The starting design is a helical minibinder of 86 residues, set against phthalate dioxygenase reductase from Actinomycetes, or possibly one domain of that protein.

Target sequence: MSSTKPETTGNGTGNKPFSVYLALSEKEYEVPADKSILKVLEEAGESVISSCQEGTCGTCETPVLSGTVDHRCRVLDDEEREANDTMMICVSRACGNRLELDM

Starting design: NEKREKLRELFERMREFVVKMIRRLGRKHGNEEEAERYVRMLKDSSIEAFLEVRKDEDESLSELARRLRGWFEAHFNYIRKKLLAQ

Modelled complex:
Amino acid sequence: MSSTKPETTGNGTGNKPFSVYLALSEKEYEVPADKSILKVLEEAGESVISSCQEGTCGTCETPVLSGTVDHRCRVLDDEEREANDTMMICVSRACGNRLELDM
Amino acid sequence: NEKREKLRELFERMREFVVKMIRRLGRKHGNEEEAERYVRMLKDSSIEAFLEVRKDEDESLSELARRLRGWFEAHFNYIRKKLLAQ
Repeated sequence: MSSTKPETTGNGTGNKPFSVYLALSEKEYEVPADKSILKVLEEAGESVISSCQEGTCGTCETPVLSGTVDHRCRVLDDEEREANDTMMICVSRACGNRLELDM
Repeated sequence: NEKREKLRELFERMREFVVKMIRRLGRKHGNEEEAERYVRMLKDSSIEAFLEVRKDEDESLSELARRLRGWFEAHFNYIRKKLLAQ
């Protein structure tokens, strides 16, 4: 019975904002607490892969180059989450202030 | 040249990444044998097939990368629909 932890962050309502850097596009974006990475990138005109937006289909998976992922998807198992080399940008966020993605 | 080599490296990374996505989908839905068939089809793909569709030699690496992601997205979405229709 490990109880633990927190995929929930926070304070009831809130996620924390953070920035994301797209290494191939060489652009940085701010992700506010009320939008997903996917939504921010779509609104900016980036080409993103998306289907369900719920973290269950795996279509939004994106490689992570740096930064610690706050995993909120239901697709990755514990070992995959600990590897911290991929994330579902439709639902997952950052533990710190910044992520760098291979896109 | 340098741009072509970087594009080939990107193609290979994206292909391996999509292979991993397909395998997870097969495991999650009990379709591992069928997923491996799609993995084989994808591993037989080459950047030359992608490049044959294009003749515009002036595109930047960033533009080519975006189109390459779209090419893999289309293949993954097709495969996903087939695996989930089981």

The binder rests its first and third helices on a surface made mostly of loops and strands. On helix 1, F17 lies across the target's E61, T62, P63 and T86, while R13, R24 and R27 pair with target acids. Helix 3 runs along the target's loops, with E73 against I49, F76 against T59 and R80 against C57. Every structure and outcome here comes from computation, and none reflects a measured affinity. All substitutions are in the binder, and each mutant is built on and compared with the best design so far.

The first mutant is R13K, on helix 1, and its predicted binding is weaker. R13 forms a salt bridge with the target's D102, but with lysine the binder has no reliably modelled position. The charge is unchanged, so arginine's reach and broad hydrogen-bonding tip probably matter too.

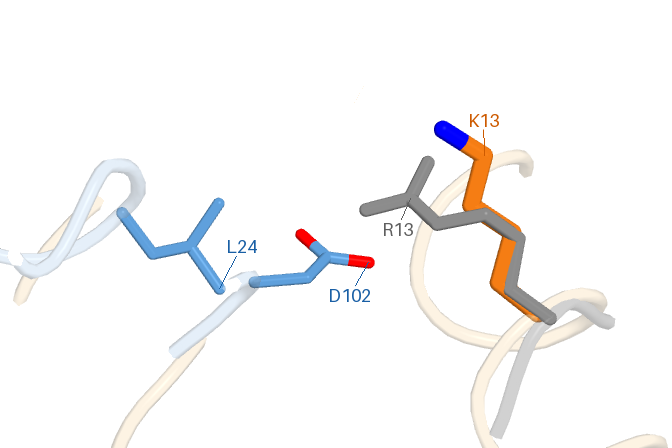
R13K near the target's L24 and D102, with the old side chain in gray, the new one in orange and target residues in blue. Here and below, any dashes link polar atoms that lie close in one sampled model; only those that persist from model to model count as bonds in the text.

F17G, one turn along, is predicted to be very harmful. The phenylalanine covers the target's E61, T62, P63 and T86, and without it the model cannot place the binder confidently. Glycine offers nothing to cover that patch and may also loosen the helix.

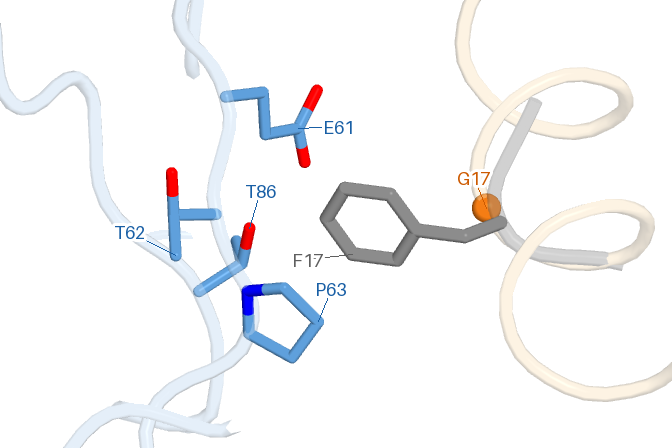
F17G, laid onto the earlier design's pose, with the target's E61, T62, P63 and T86.

With E73Q, on helix 3, predicted binding is stronger, and this becomes the best design so far. Both side chains lean on the target's I49, so the contacts don't explain the gain. Plausibly a neutral amide is easier than a charged acid to tuck beside a hydrophobic residue.

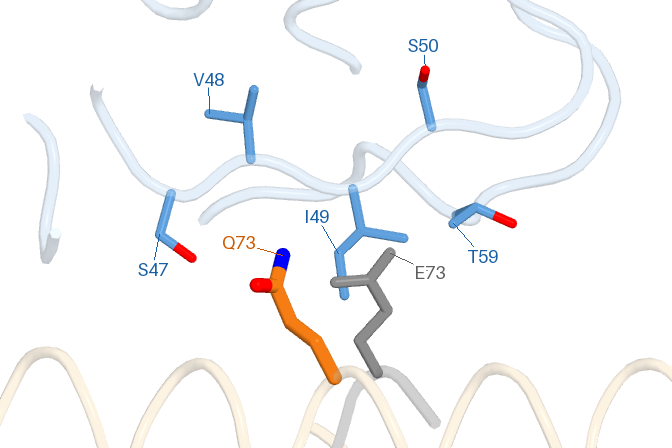
E73Q beside the target's S47, V48, I49, S50 and T59.

F17P makes predicted binding much weaker. The ring's contacts with the target's E61 to P63 and T86 give way to an uncertain docking. Proline lacks the backbone NH that a helix needs, and is likely too compact to fill the space.

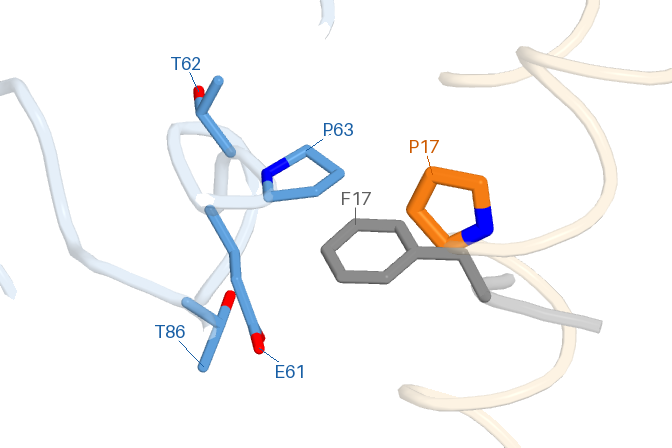
F17P with the target's E61, T62, P63 and T86.

Combining L25Y on helix 1 with R69F on helix 3 is predicted to be harmful. L25 has no consistent partner, and the tyrosine only grazes the target's C57. Position 69 trades arginine's contact with the target's M103 for phenylalanine's with I49. Either change could be responsible.

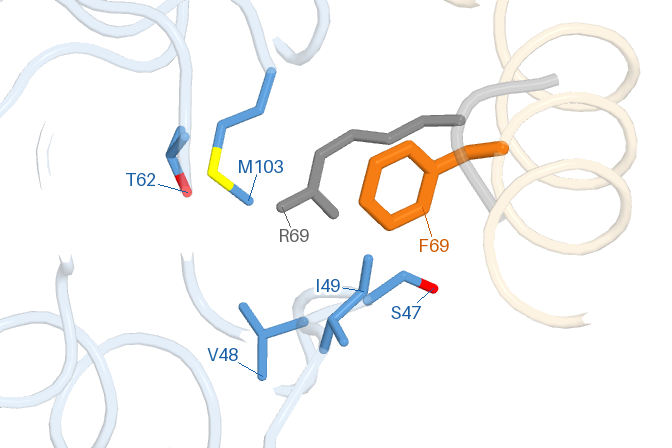
R69F among the target's S47, V48, I49, T62 and M103.

For F17R with R27Q, both on helix 1, predicted binding is much weaker, and no dependable complex emerges. One substitution puts a charge where the ring covered the target's P63 and its neighbors, and the other removes a salt bridge to the target's E80. The earlier results at position 17 make F17R the natural suspect, though it is not tested alone.

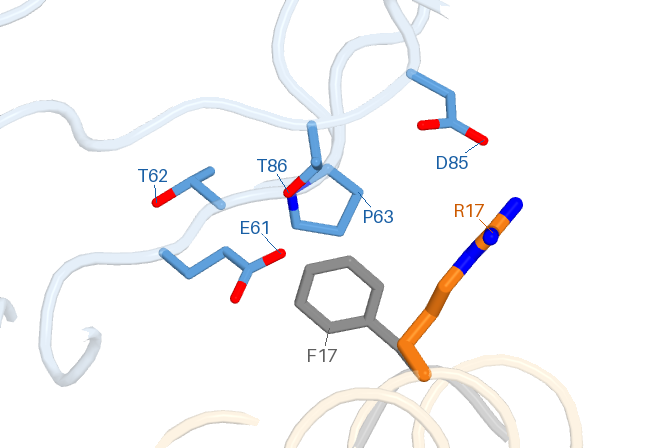
F17R, laid onto the earlier design's pose, with the target's E61, T62, P63, D85 and T86.

K20R on helix 1 and N77I on helix 3 are together predicted to be helpful, and both are kept. K20 only brushes the target's D85, whereas arginine forms a salt bridge with it. N77 skims the target's T59, whereas isoleucine settles against I49, a good hydrophobic match. The pair comes out ahead despite a lost hydrogen bond from the binder's R80 to the target's S51, but the credit cannot be divided.

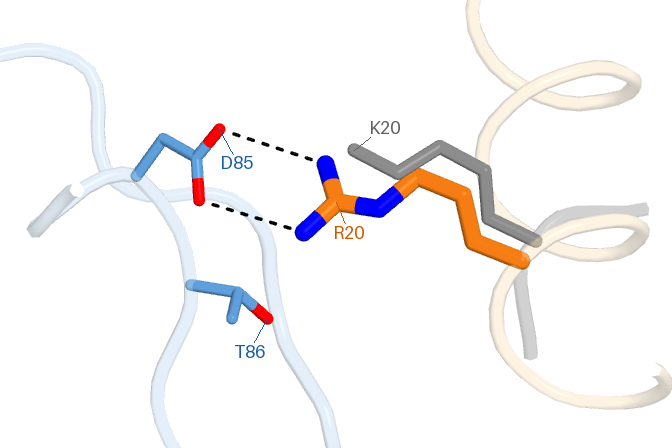
K20R beside the target's D85 and T86.

Next come M14H and F17L, on helix 1, and predicted binding is weaker. Position 14 swaps a faint contact with the target's L24 for an equally faint one with D102. L17 holds the target's E61 and P63 but not T62 or T86. That smaller footprint may explain the loss, which a new contact between the binder's R66 and the target's S47 does not make up.

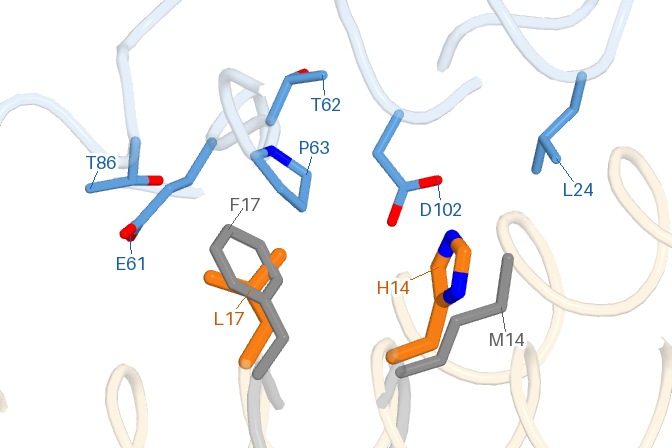
F17L and M14H with the target's L24, E61, T62, P63, T86 and D102.

Pairing F17L with L10S, also on helix 1, gives stronger predicted binding, and both are carried forward. L10 rests on the target's L24, while serine hydrogen-bonds to D102. This time L17 reaches the whole patch that phenylalanine covered. The binder's R13 also settles against the target's P63, L65 and D102, although its R27 loses the salt bridge to E80. Perhaps the smaller side chains let the helix seat differently.

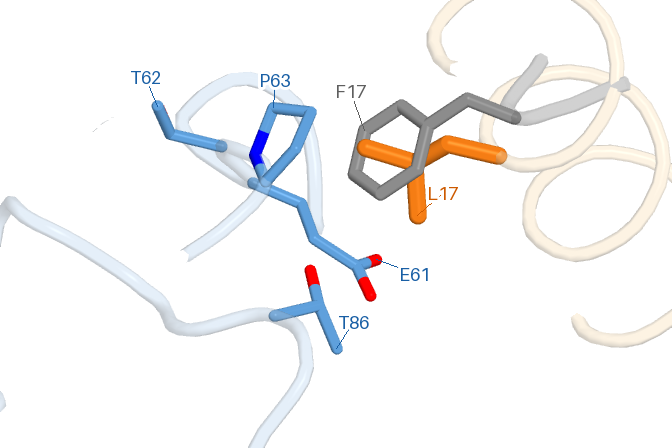
F17L against the target's E61, T62, P63 and T86.

R13Y with R80Y, on helices 1 and 3, is predicted to be very harmful. Y13 keeps the target's P63 but gives up L65 and the D102 salt bridge. Y80 hardly reaches the target's C57, where arginine lay snugly, and the binder's L17 slips off T62. The result fits a need for arginine at position 13, though R80Y may contribute.

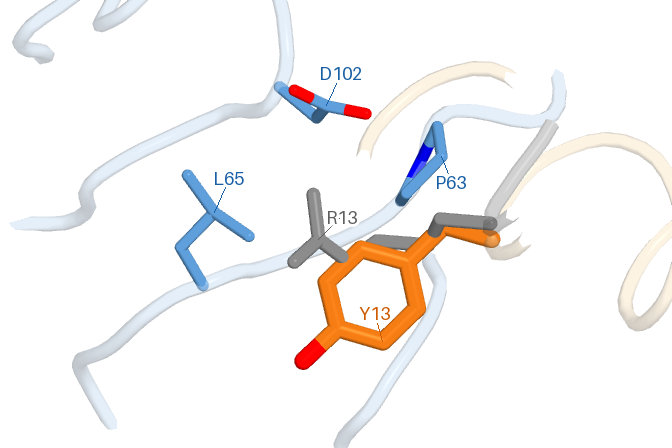
R13Y near the target's P63, L65 and D102.

M14H on its own makes predicted binding stronger, giving a new best design so far. Histidine keeps methionine's contact with the target's P63 and adds a hydrogen bond to the backbone of D102, which methionine's side chain cannot donate. This design differs from the earlier M14H and F17L mutant only in having serine at position 10, so that serine appears to make the combination work.

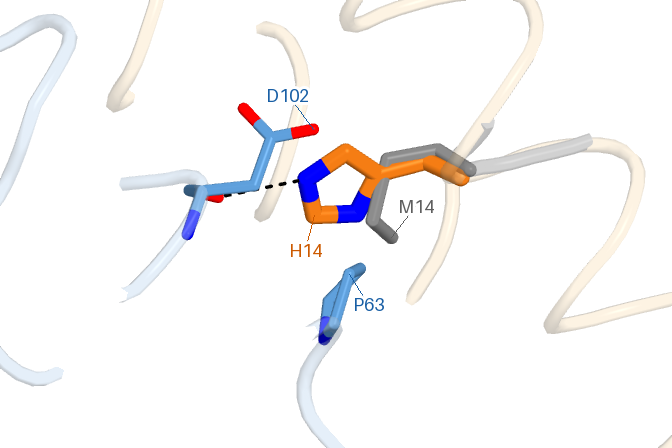
M14H beside the target's P63 and D102.

K6R, early in helix 1, leaves predicted binding about the same and is not kept. Lysine just brushes the target's L24 and E26, while arginine forms a salt bridge with E26 and a hydrogen bond to the backbone of A23. At the edge of the interface, such bonds may be worth little more than the bonds to water they replace.

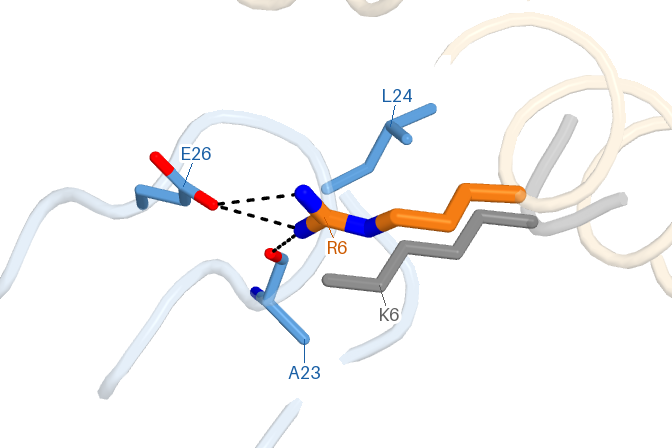
K6R with the target's A23, L24 and E26.

F76Y, on helix 3, is predicted to be harmless but no help, so phenylalanine stays. Tyrosine retains the contact with the target's T59, adds G58 and hydrogen-bonds to the backbone of C57. Elsewhere, the binder's S62 bonds to the target's S25, and the binder's R66 is no longer close to the like-charged target K27. The contacts don't explain why all this brings no gain.

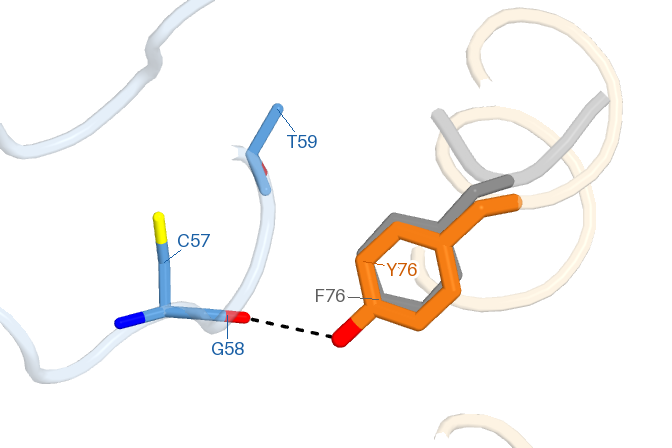
F76Y against the target's C57, G58 and T59.

With S10F on helix 1 and Q73L on helix 3, predicted binding is much weaker. F10 touches the target's L24 and D102 but cannot make serine's hydrogen bond, while L73 meets I49 just as glutamine does. The binder's H14 gains a bond to D102, yet its R13, S62 and R69 lose contact with the target's P63, S25 and M103, respectively. A bulky ring may be shifting the binder, but Q73L cannot be ruled out.

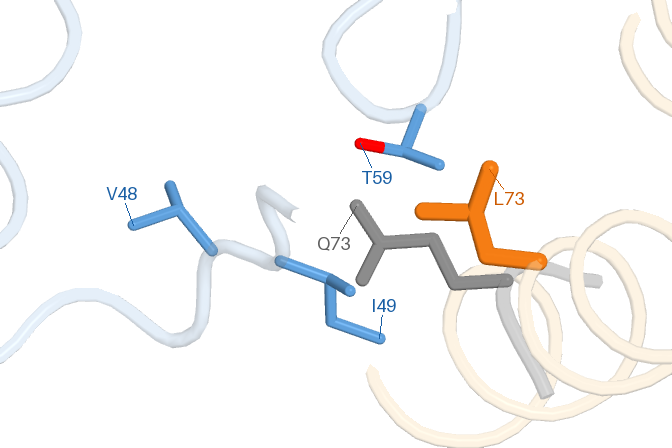
Q73L near the target's V48, I49 and T59.

E2H with G70I makes little difference to predicted binding, and the pair is set aside. Position 2, at the start of helix 1, has no steady partner either way. On helix 3, isoleucine reaches the target's S47 and I49, which glycine does not. The binder's H14 and F76 also gain contact with the target's D102 and G58, respectively, with no evident benefit.

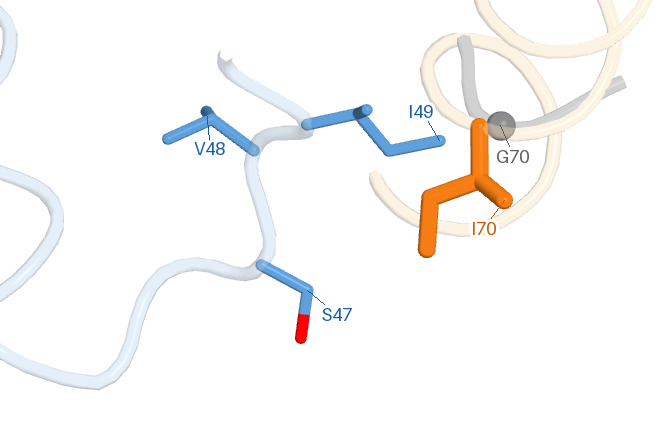
G70I beside the target's S47, V48 and I49.

K6R with H29A is predicted to be neutral, and neither is kept. R6 again turns lysine's glancing contacts into bonds with the target's E26 and the backbone of A23. Position 29, at the far end of helix 1, has no stable target contact as histidine or alanine. The result agrees with K6R alone.

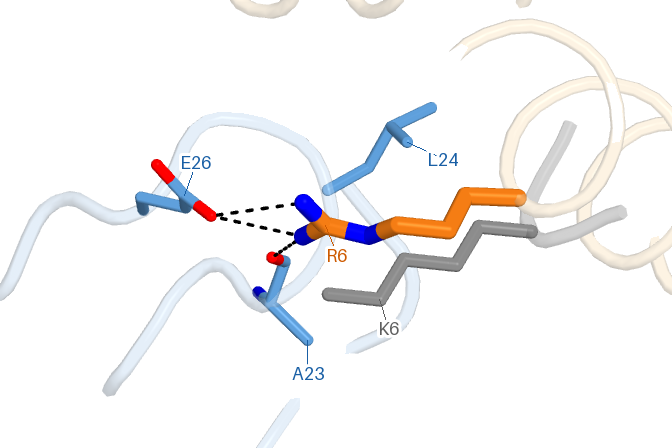
K6R near the target's A23, L24 and E26.

M21Q, L51R, S62A and G70I are together predicted to be helpful, and all are kept. On helix 1, M21 simply rests against the target's E61, whereas glutamine also hydrogen-bonds to it and to the backbone of G58. Position 51, on helix 2, stays clear of the target. On helix 3, A62 preserves serine's contact with the target's S25, and I70 again meets S47 and I49. The binder's L61 loses the target's L24, and its R66 is no longer near the target's K27. The glutamine's bonds are an appealing explanation, but no mutant isolates them.

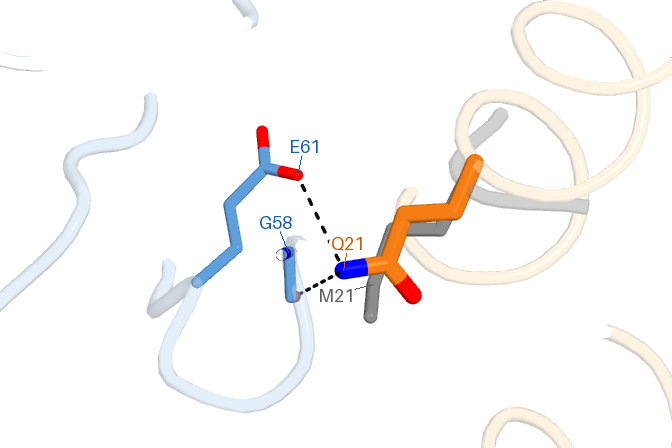
M21Q with the target's G58 and E61.

This is the best design overall, with a confidently modelled interface and much stronger predicted binding than the start. It carries L10S, M14H, F17L, K20R, M21Q, L51R, S62A, G70I, E73Q and N77I.

Final design: NEKREKLRESFERHRELVVRQIRRLGRKHGNEEEAERYVRMLKDSSIEAFREVRKDEDESLAELARRLRIWFQAHFIYIRKKLLAQ

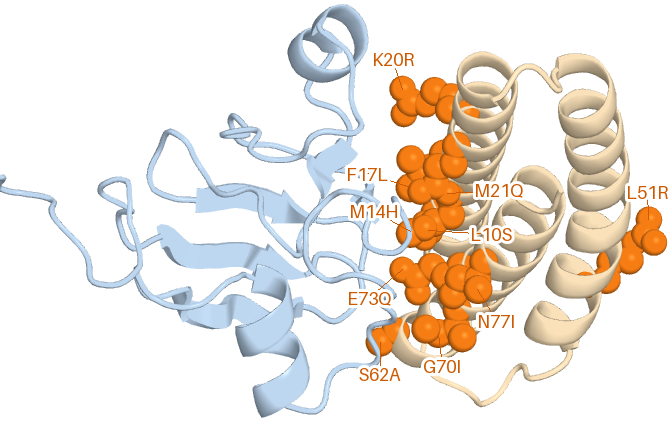
The whole final complex, with the target in pale blue, the binder in pale orange and side chains that differ from the start as orange spheres.

The predictions favor a helix 1 with a hydrophobic center and polar partners on either side. Binder position 17 suits leucine or phenylalanine over the target's E61 to P63 and T86. Around the target's D102, the preferred set is a small serine at 10, arginine at 13 and, alongside that serine, histidine at 14. On the other side, the best design uses R20 for the target's D85, Q21 for G58 and E61, and R24 for E61 and E80, though their separate contributions are untested.

On helix 3, the predictions favor neutral glutamine over glutamate at position 73, beside the target's I49, and accept either phenylalanine or tyrosine at 76. In the best design, I70 and I77 add hydrophobic contact with the target's S47, I49 and T59, while R66, R69 and R80 hydrogen-bond to the target loops at S47 and C57.

The predictions argue against glycine or proline at binder position 17 and lysine at 13. Arginine at 17 and new aromatic rings at 10, 13, 25, 69 or 80 also look risky, although each appears only with another substitution. Extra bonds from positions 6 and 76 bring no predicted gain, so a new contact is not in itself an improvement.